# Fitting a minibinder to a GrpB family protein

A tryptophan sits on a loop of our target, a GrpB family protein, with a glutamate beside it and both basic and aromatic residues elsewhere in the site. The starting binder is a three-helix design of 64 residues.

Target sequence: MKQRITIEEYNIKWESEFNKLQTLINDVMEDSILSIEHVGSTSIKGLAAKPVLDIDIVIEDYGFFPKVVTKLGAIGYYHQAEWSYKGREAFGRKDAFVPWDGESTDWMEHHLYVCDKESEELRRHIAFRDYLREYEDVAVEYGHLKEELARETKSRTSYSEGKTAFITNILEKIN

Starting binder: MESERELRELFERRRDELPGEPFEEQFAHFSAILEKNSEKFEGLSAEEKFDLILEEMLDRFYPY

Backbone model:
């Protein structure tokens, strides 16, 4: 349990895995969404990360939310109110074969969120991603911190706590 | 009921490990996750449940 934290070197396959999900979800959502964004550490080339994609679906406003919930439900995602708050709605998967594509595809692990375009959480996700994409030395520093924390800590909670100061510092610089 | 009291006591002891949200909001999320996923946590101690749920909370609420 305490040794389950896996920080991997950046893997170019993460981009292709995201692109496959983006294509499938875009086809289902059609014009009910504005965009699908790759966020989090796996969206930053050269950054060591846990191999879990973070995906933000952007909607115009909450008037579109019921339709998006229905369409995501049709491909096997379900809304998780307990993991959600205003401006960032979390969706779960029953198993690794979601989203259903008729092919029994075993998808890479991912977190799916729906955010309205005015969401402060969305703004922070994008700003953090874009900052680290621009400042490679900061991204390398973050990767080293994560690798060190994964090696030194006895639990995933200690790992996540150790990252918080770095993340907060970056977000304050962008604000 | 005793399980909830034990979990709340764990949260109070370990609140410095949580993200910077208000305690009651975080505890409400934790409790809802535990309740909706109770089958997944069968046979685990309160401490084990706390660790697994907190790990998921930190991972999901902070996609950075």
């Amino acid at each position: 349990m305490k040794q389950r934290i896996t920080i991997e070197e950046y893997n170019i396959k993460w981009e292709s895995e995201f692109n496959k999900l983006q294509t499938l979800i875009n086809d289902v959502m059609e014009d009910s969404i504005l965009s699908i964004e790759h966020v989090g550490s796996t969206s930053i080339k050269g950054l060591a990360a846990k191999p879990v994609l973070d995906i933000d679906i952007v909607i115009e406003d909450y008037g579109f939310f019921p339709k998006v919930v229905t369409k995501l439900g049709a491909i096997g995602y379900y809304h998780q109110a307990e993991w959600s708050y205003k401006g960032r709605e979390a969706f779960g998967r029953k198993d690794a074969f979601v989203p259903w594509d008729g092919e029994s595809t075993d998808w890479m692990e991912h977190h799916l969120y729906v955010c309205d375009k005015e969401s402060e959480e969305l703004r922070r996700h994008i700003a953090f991603r874009d900052y680290l994409r621009e400042y490679e030395d900061v991204a390398v520093e973050y990767g080293h911190l994560k690798e060190e924390l994964a090696r030194e800590t006895k639990s995933r909670t200690s790992y996540s706590e150790g990252k918080t100061a770095f993340i907060t510092n970056i977000l304050e610089k962008i604000n | 009921m005793e399980s909830e009291r034990e979990l709340r006591e764990l949260f109070e002891r370990r609140r410095d490990e949580l993200p910077g949200e208000p305690f009651e909001e975080q505890f409400a999320h934790f409790s809802a996750i535990l309740e909706k996923n109770s089958e997944k946590f069968e046979g685990l101690s309160a401490e084990e449940k706390f660790d697994l749920i907190l790990e998921e909370m930190l991972d999901r609420f902070y996609p950075y």

All structures and binding changes here are computed predictions, with nothing measured at the bench. Each variant makes substitutions in the baseline, the best binder so far.

## 1. I33H

Problem: The binder's I33, on helix 2, rests against that tryptophan, W83, and its neighbour E82. Should I33H be considered a downgrade?

Solution: Yes, a predicted downgrade, so I33 stays. No reliable bound arrangement emerges. Perhaps a polar ring suits the tryptophan less well than a branched hydrocarbon does.

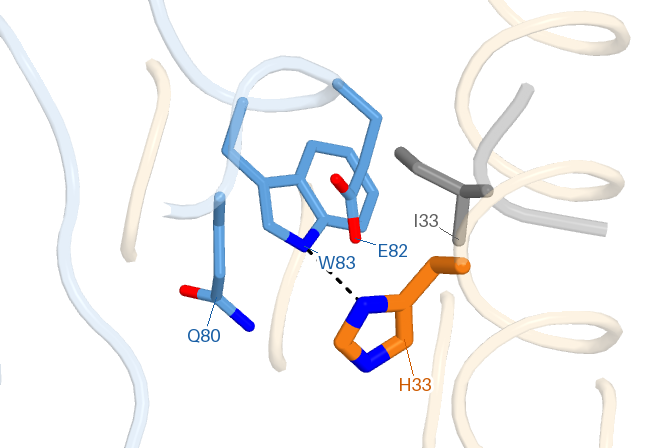
I33H, with the old side chain in gray, the new one in orange, and target residues Q80, E82 and W83 in blue. Only one of the repeated predictions is pictured each time, with dashes for its possible hydrogen bonds; the text counts only contacts that most of the models share.

## 2. E55D and R60F

Problem: On binder helix 3, E55 forms a salt bridge with target R156. Binder R60 hydrogen-bonds to the target's Q80, touches W83 and H111, and holds R88 and Y113 through its backbone. Determine whether binding rises after E55D and R60F.

Solution: No, predicted binding falls, and the pair is dropped. The variant has no trustworthy placement. Phenylalanine cannot replace arginine's side-chain hydrogen bond, though either substitution could be responsible.

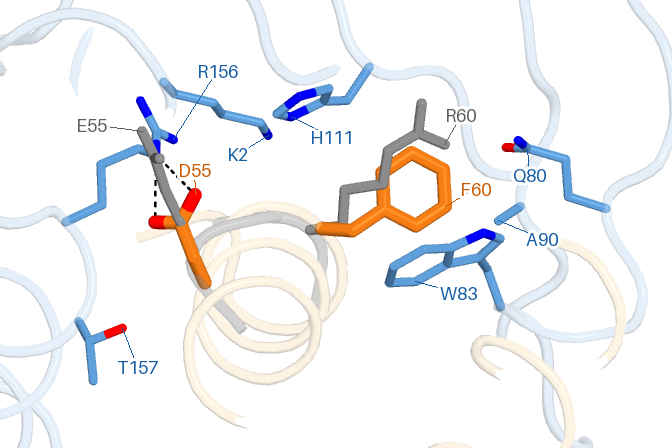
E55D and R60F with target Q80, W83, H111 and R156.

## 3. S3T, R5E and A32M

Problem: Near the binder's N-terminus, S3 and R5 make no lasting contact, while A32 on helix 2 grazes target E82. Do S3T, R5E and A32M weaken binding?

Solution: No, predicted binding looks unaffected, and the baseline stands. The longer methionine lies against target E82, and binder D59 gains a salt bridge to target R156, but binder R60 leaves target H111. These changes may be minor, or may cancel.

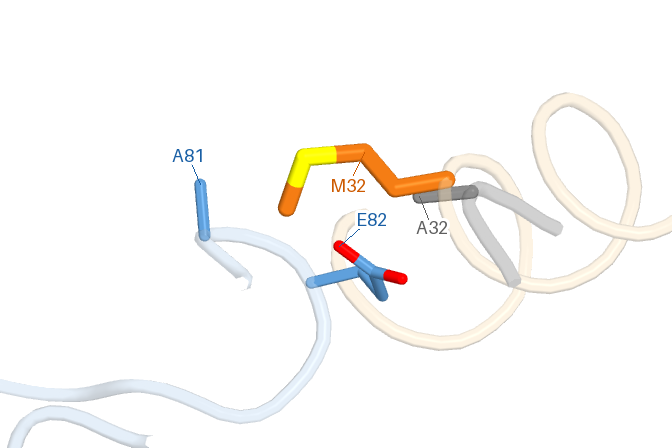
A32M beside target A81 and E82.

## 4. E55N

Problem: Binder E55 both touches target R156 and pairs with its charge. True or false: with E55N, the binder no longer binds as well as the baseline.

Solution: False; it is predicted to bind about as well, and E55 stays. Neutral asparagine keeps the contact without the salt bridge, while the backbone of binder F61 gains a hydrogen bond to target R88. The charge pair seems dispensable.

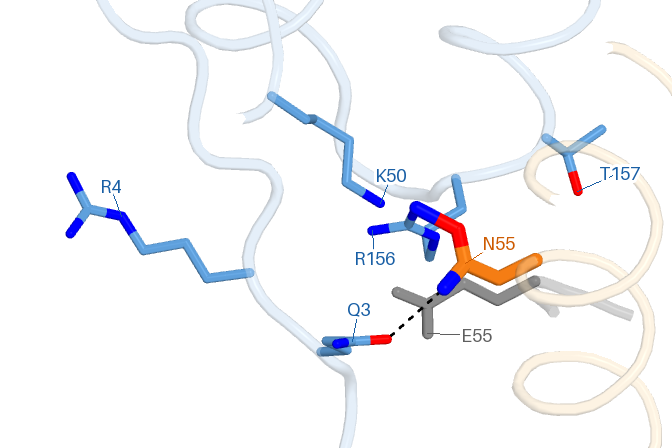
E55N among target R4, K50 and R156.

## 5. E55Y

Problem: E55Y replaces the same partner of target R156 with an aromatic ring. Is this a downgrade?

Solution: No, essentially a lateral move in the prediction, and it is not kept. Tyrosine turns to target K2 and I5, suggesting that this position has room for quite different side chains.

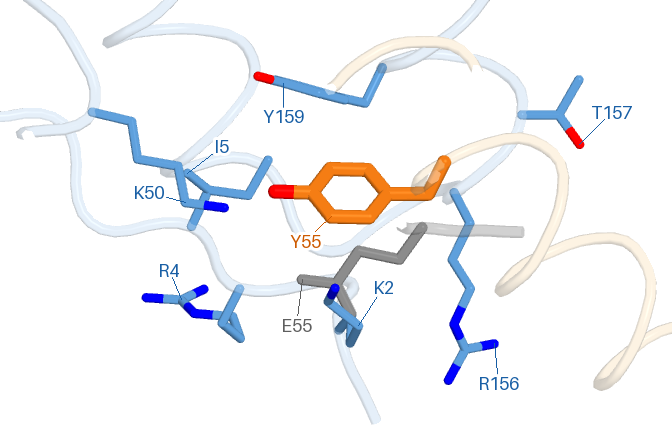
E55Y with target K2, I5 and R156.

## 6. M57K

Problem: The binder's M57, on helix 3, leans on target W83. Determine whether binding rises after M57K.

Solution: Yes, predicted binding rises, and M57K enters the baseline. The lysine only brushes target Y85, but the binder shifts. Its E25 gains a salt bridge with target R124 and its K36 hydrogen-bonds to the backbone of target S84, while its D59 loses a bridge to target K50. The benefit may come from this repositioning, since lysine's own contact explains little.

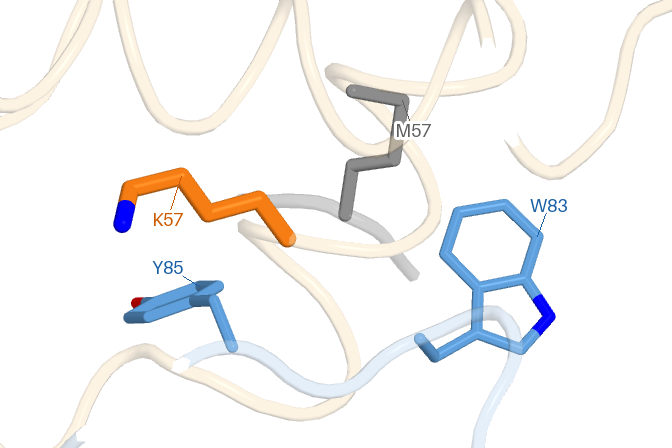
M57K beside target W83 and Y85.

## 7. S31K and I33V

Problem: On binder helix 2, S31 has no stable partner and I33 touches target W83. Do S31K and I33V weaken binding?

Solution: No, they greatly strengthen predicted binding, and both carry forward. The binder moves again, with V33 meeting target E82 as well as W83. Binder E17 and P19 engage target T157, and the backbone of binder G20 bonds to target E161, although the recent bridge to target R124 disappears.

Valine, one carbon smaller than isoleucine, may let the helix settle more snugly. K31 makes no lasting contact, but neither substitution is tested alone.

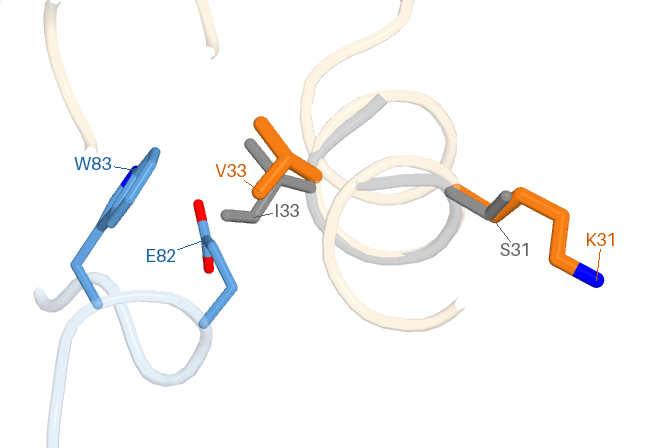
I33V and S31K with target E82 and W83, the old binder laid onto the new pose.

## 8. D59G

Problem: Binder D59, on helix 3, now forms salt bridges with target K50 and R156 and touches H111. True or false: with D59G, the binder no longer binds as well.

Solution: True, it is predicted to bind far less well, so D59 stays. No convincing complex forms. Glycine removes a carboxylate shared by two positive residues and tends to destabilize helices, and both effects may contribute.

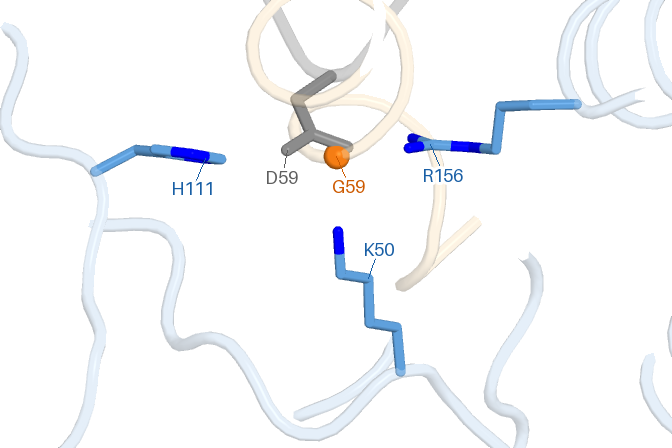
D59G with target K50, H111 and R156, the variant laid onto the earlier design's pose.

## 9. V33M and K57R

Problem: Binder V33 and K57 now both contact target W83, with the valine also touching E82. Should V33M with K57R count as a downgrade?

Solution: Yes, a large predicted downgrade, and neither is kept. The binder's position becomes uncertain. Both replacements are bigger, so crowding around the tryptophan is plausible, though their effects cannot be separated.

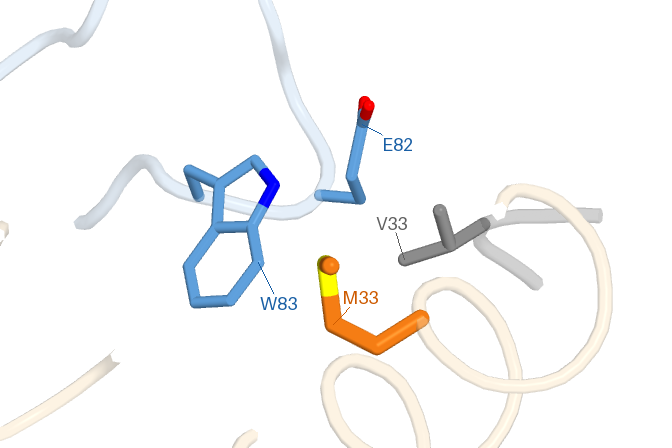
V33M beside target E82 and W83.

## 10. I53L and Y64F

Problem: Binder I53, on helix 3, skims target W83. The terminal Y64 nestles against target H125, F128 and I167, with a backbone hydrogen bond to Y142. Determine whether binding rises after I53L and Y64F.

Solution: No, computed binding falls, and the baseline holds. Leucine still skims the tryptophan, while phenylalanine keeps tyrosine's partners and adds target S41 and R124. Binder R60 loses a hydrogen bond to target Y113. The missing hydroxyl might matter, but the contacts offer no clear explanation.

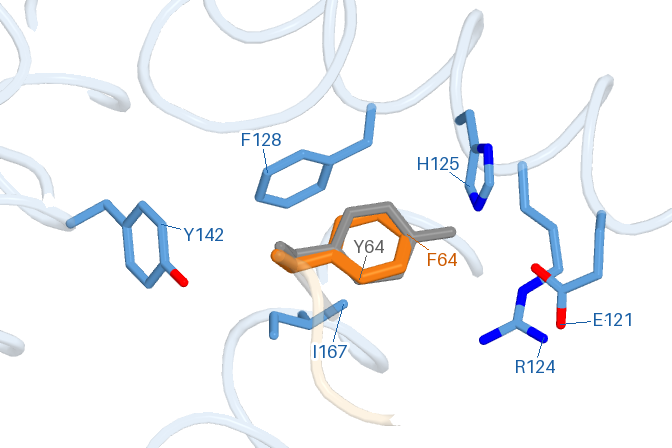
Y64F among target R124, H125, F128, Y142 and I167.

## 11. D59K

Problem: D59K reverses the binder charge that pairs with target K50 and R156. Does it weaken binding?

Solution: Yes, it is predicted to, and D59 remains. Lysine still touches target H111 and finds a salt bridge with E109, but gives up both original bridges. Together with the glycine result, this suggests a preference for negative charge here.

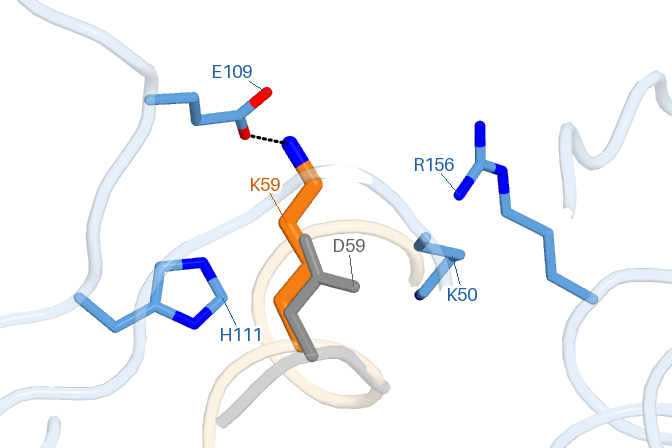
D59K with target K50, E109, H111 and R156.

## 12. A32M, L44M and E55D

Problem: Binder A32 and the loop residue L44 currently lack lasting contacts, while E55 pairs with target K50. True or false: with A32M, L44M and E55D, the binder no longer binds as well.

Solution: False; it is predicted to bind better, and all three join the baseline. M32 rests on target E82, the shorter acid D55 pairs with target R4, and M44 finds no steady partner. Credit is uncertain: A32M and E55D each appeared earlier in variants that brought no gain, so the shifted pose or the accompanying substitutions may matter.

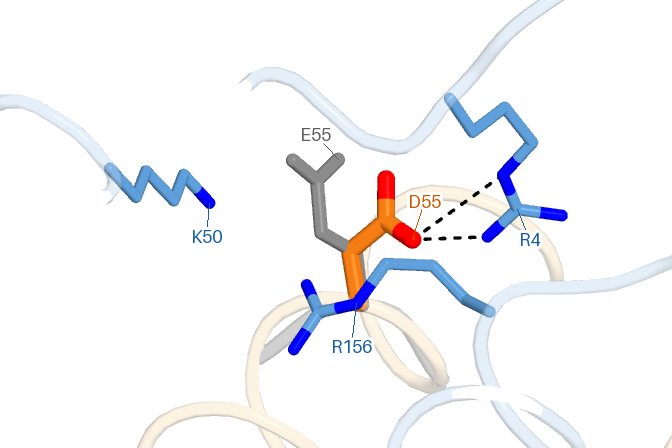
E55D among target R4, K50 and R156.

## 13. D55N

Problem: D55N keeps the binder side chain's size but removes the charge that pairs with target R4. Is it a downgrade?

Solution: No, the modelled move is essentially lateral, and D55 stays. Asparagine touches target Q3 and makes a backbone hydrogen bond to R156. Again, a salt bridge here appears optional.

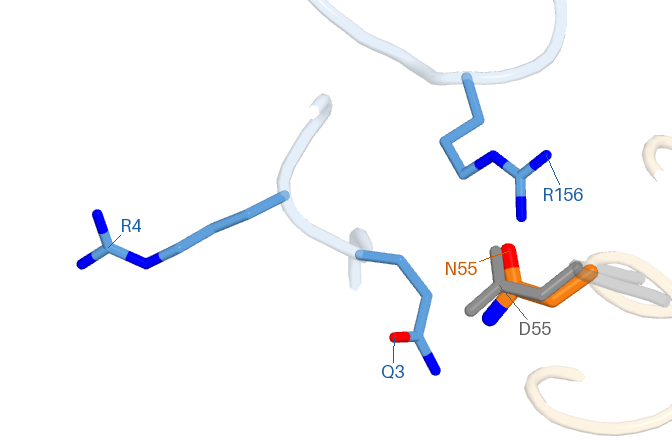
D55N with target Q3, R4 and R156.

## 14. E56Y, Y62T and Y64Q

Problem: Binder E56, on helix 3, touches target W83. In the binder's tail, Y62 meets target S160, and Y64 meets target H125, F128 and I167. Determine whether binding rises after E56Y, Y62T and Y64Q.

Solution: No, predicted binding falls, and all are discarded. Y56 adds a hydrogen bond to target Q80, but T62 makes only glancing contact. Q64 trades target F128 and I167 for V39, G40 and D54, and binder R60 slips off the tryptophan. Losing the tail's aromatic rings is one plausible cause.

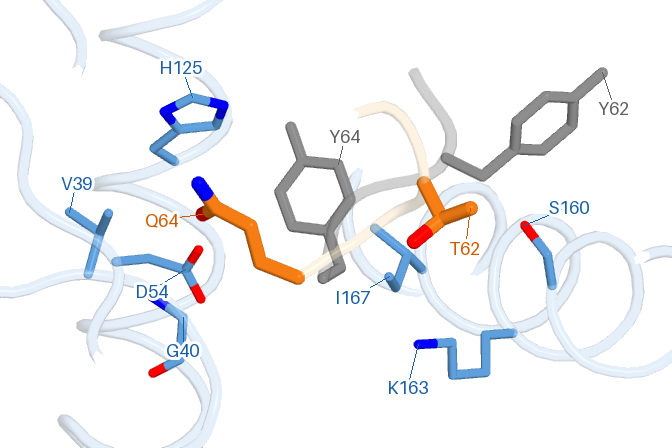
Y64Q and Y62T with target V39, D54, H125, S160 and I167.

## 15. E17P, D55E and Y64N

Problem: The backbone of binder E17, on helix 1, bonds to target T157. D55 pairs with target R4, and Y64 covers target H125, F128 and I167. Do E17P, D55E and Y64N weaken binding?

Solution: Yes, modelled binding weakens, leaving the baseline unchanged. E55 bridges target K50 and R156. N64 gains backbone hydrogen bonds, but of the ring's packing partners keeps only F128. P17 hardly reaches T157, and binder P19 and G20 lose their contacts. Proline may distort that stretch, the smaller terminal residue may bury too little surface, or both.

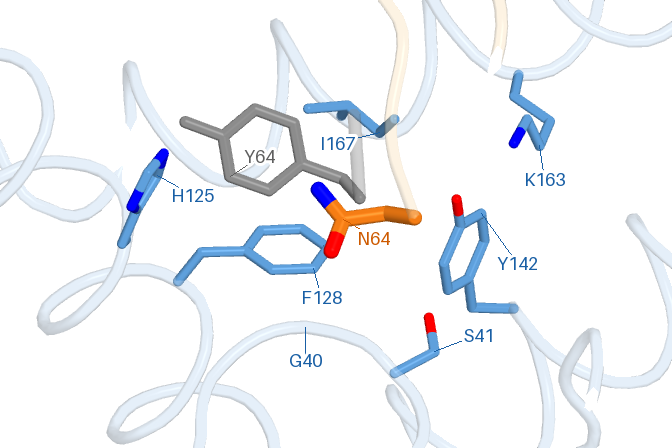
Y64N among target S41, H125, F128, Y142 and K163.

## 16. R60L

Problem: Binder R60 hydrogen-bonds to target Q80, lies against W83 and holds R88 through its backbone. True or false: with R60L, the binder no longer binds as well.

Solution: True, it is expected to bind far less well, so R60 stays. Leucine keeps the backbone bond and touches target W83, H111 and Y113, but the Q80 bond vanishes, as does binder D55's salt bridge. Hydrophobic contact apparently cannot replace arginine's charged, hydrogen-bonding tip, which also fits the variant containing R60F.

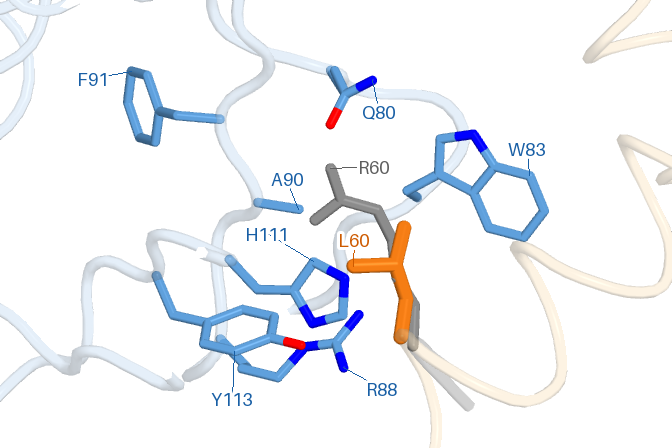
R60L with target Q80, W83, R88, H111 and Y113.

## What this target wants

The best design is variant 12, which carries S31K, A32M, I33V, L44M, E55D and M57K and is predicted to bind far better than the start.

Final binder: MESERELRELFERRRDELPGEPFEEQFAHFKMVLEKNSEKFEGMSAEEKFDLILDEKLDRFYPY

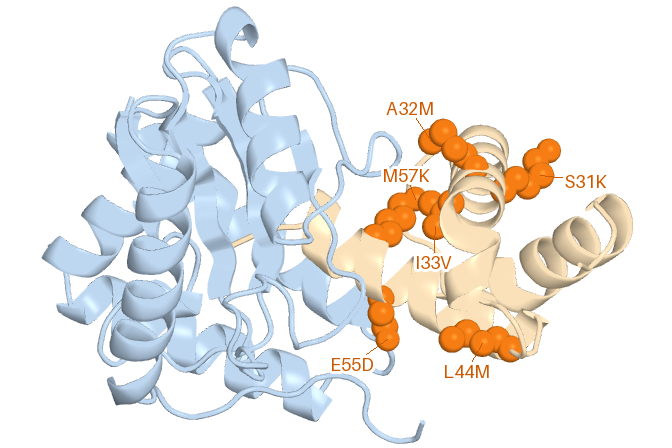
The final complex, with the target in pale blue, the binder in pale orange, and side chains that differ from the start as orange spheres.

The predictions favor a binder that surrounds target W83, with a compact valine at binder position 33, lysine at 57, and an arginine at 60 that also reaches target Q80. They favor aspartate at 59, facing target K50 and R156. Tyrosine at 64 seems best against target H125, F128 and I167, although it is only ever replaced alongside other substitutions. Position 55 is forgiving, accepting acidic and neutral side chains alike.

The same predictions argue against histidine at 33, enlarging 33 and 57 together, removing or reversing the charge at 59, a hydrophobic residue at 60 and, more tentatively, small polar replacements for the tail's tyrosines.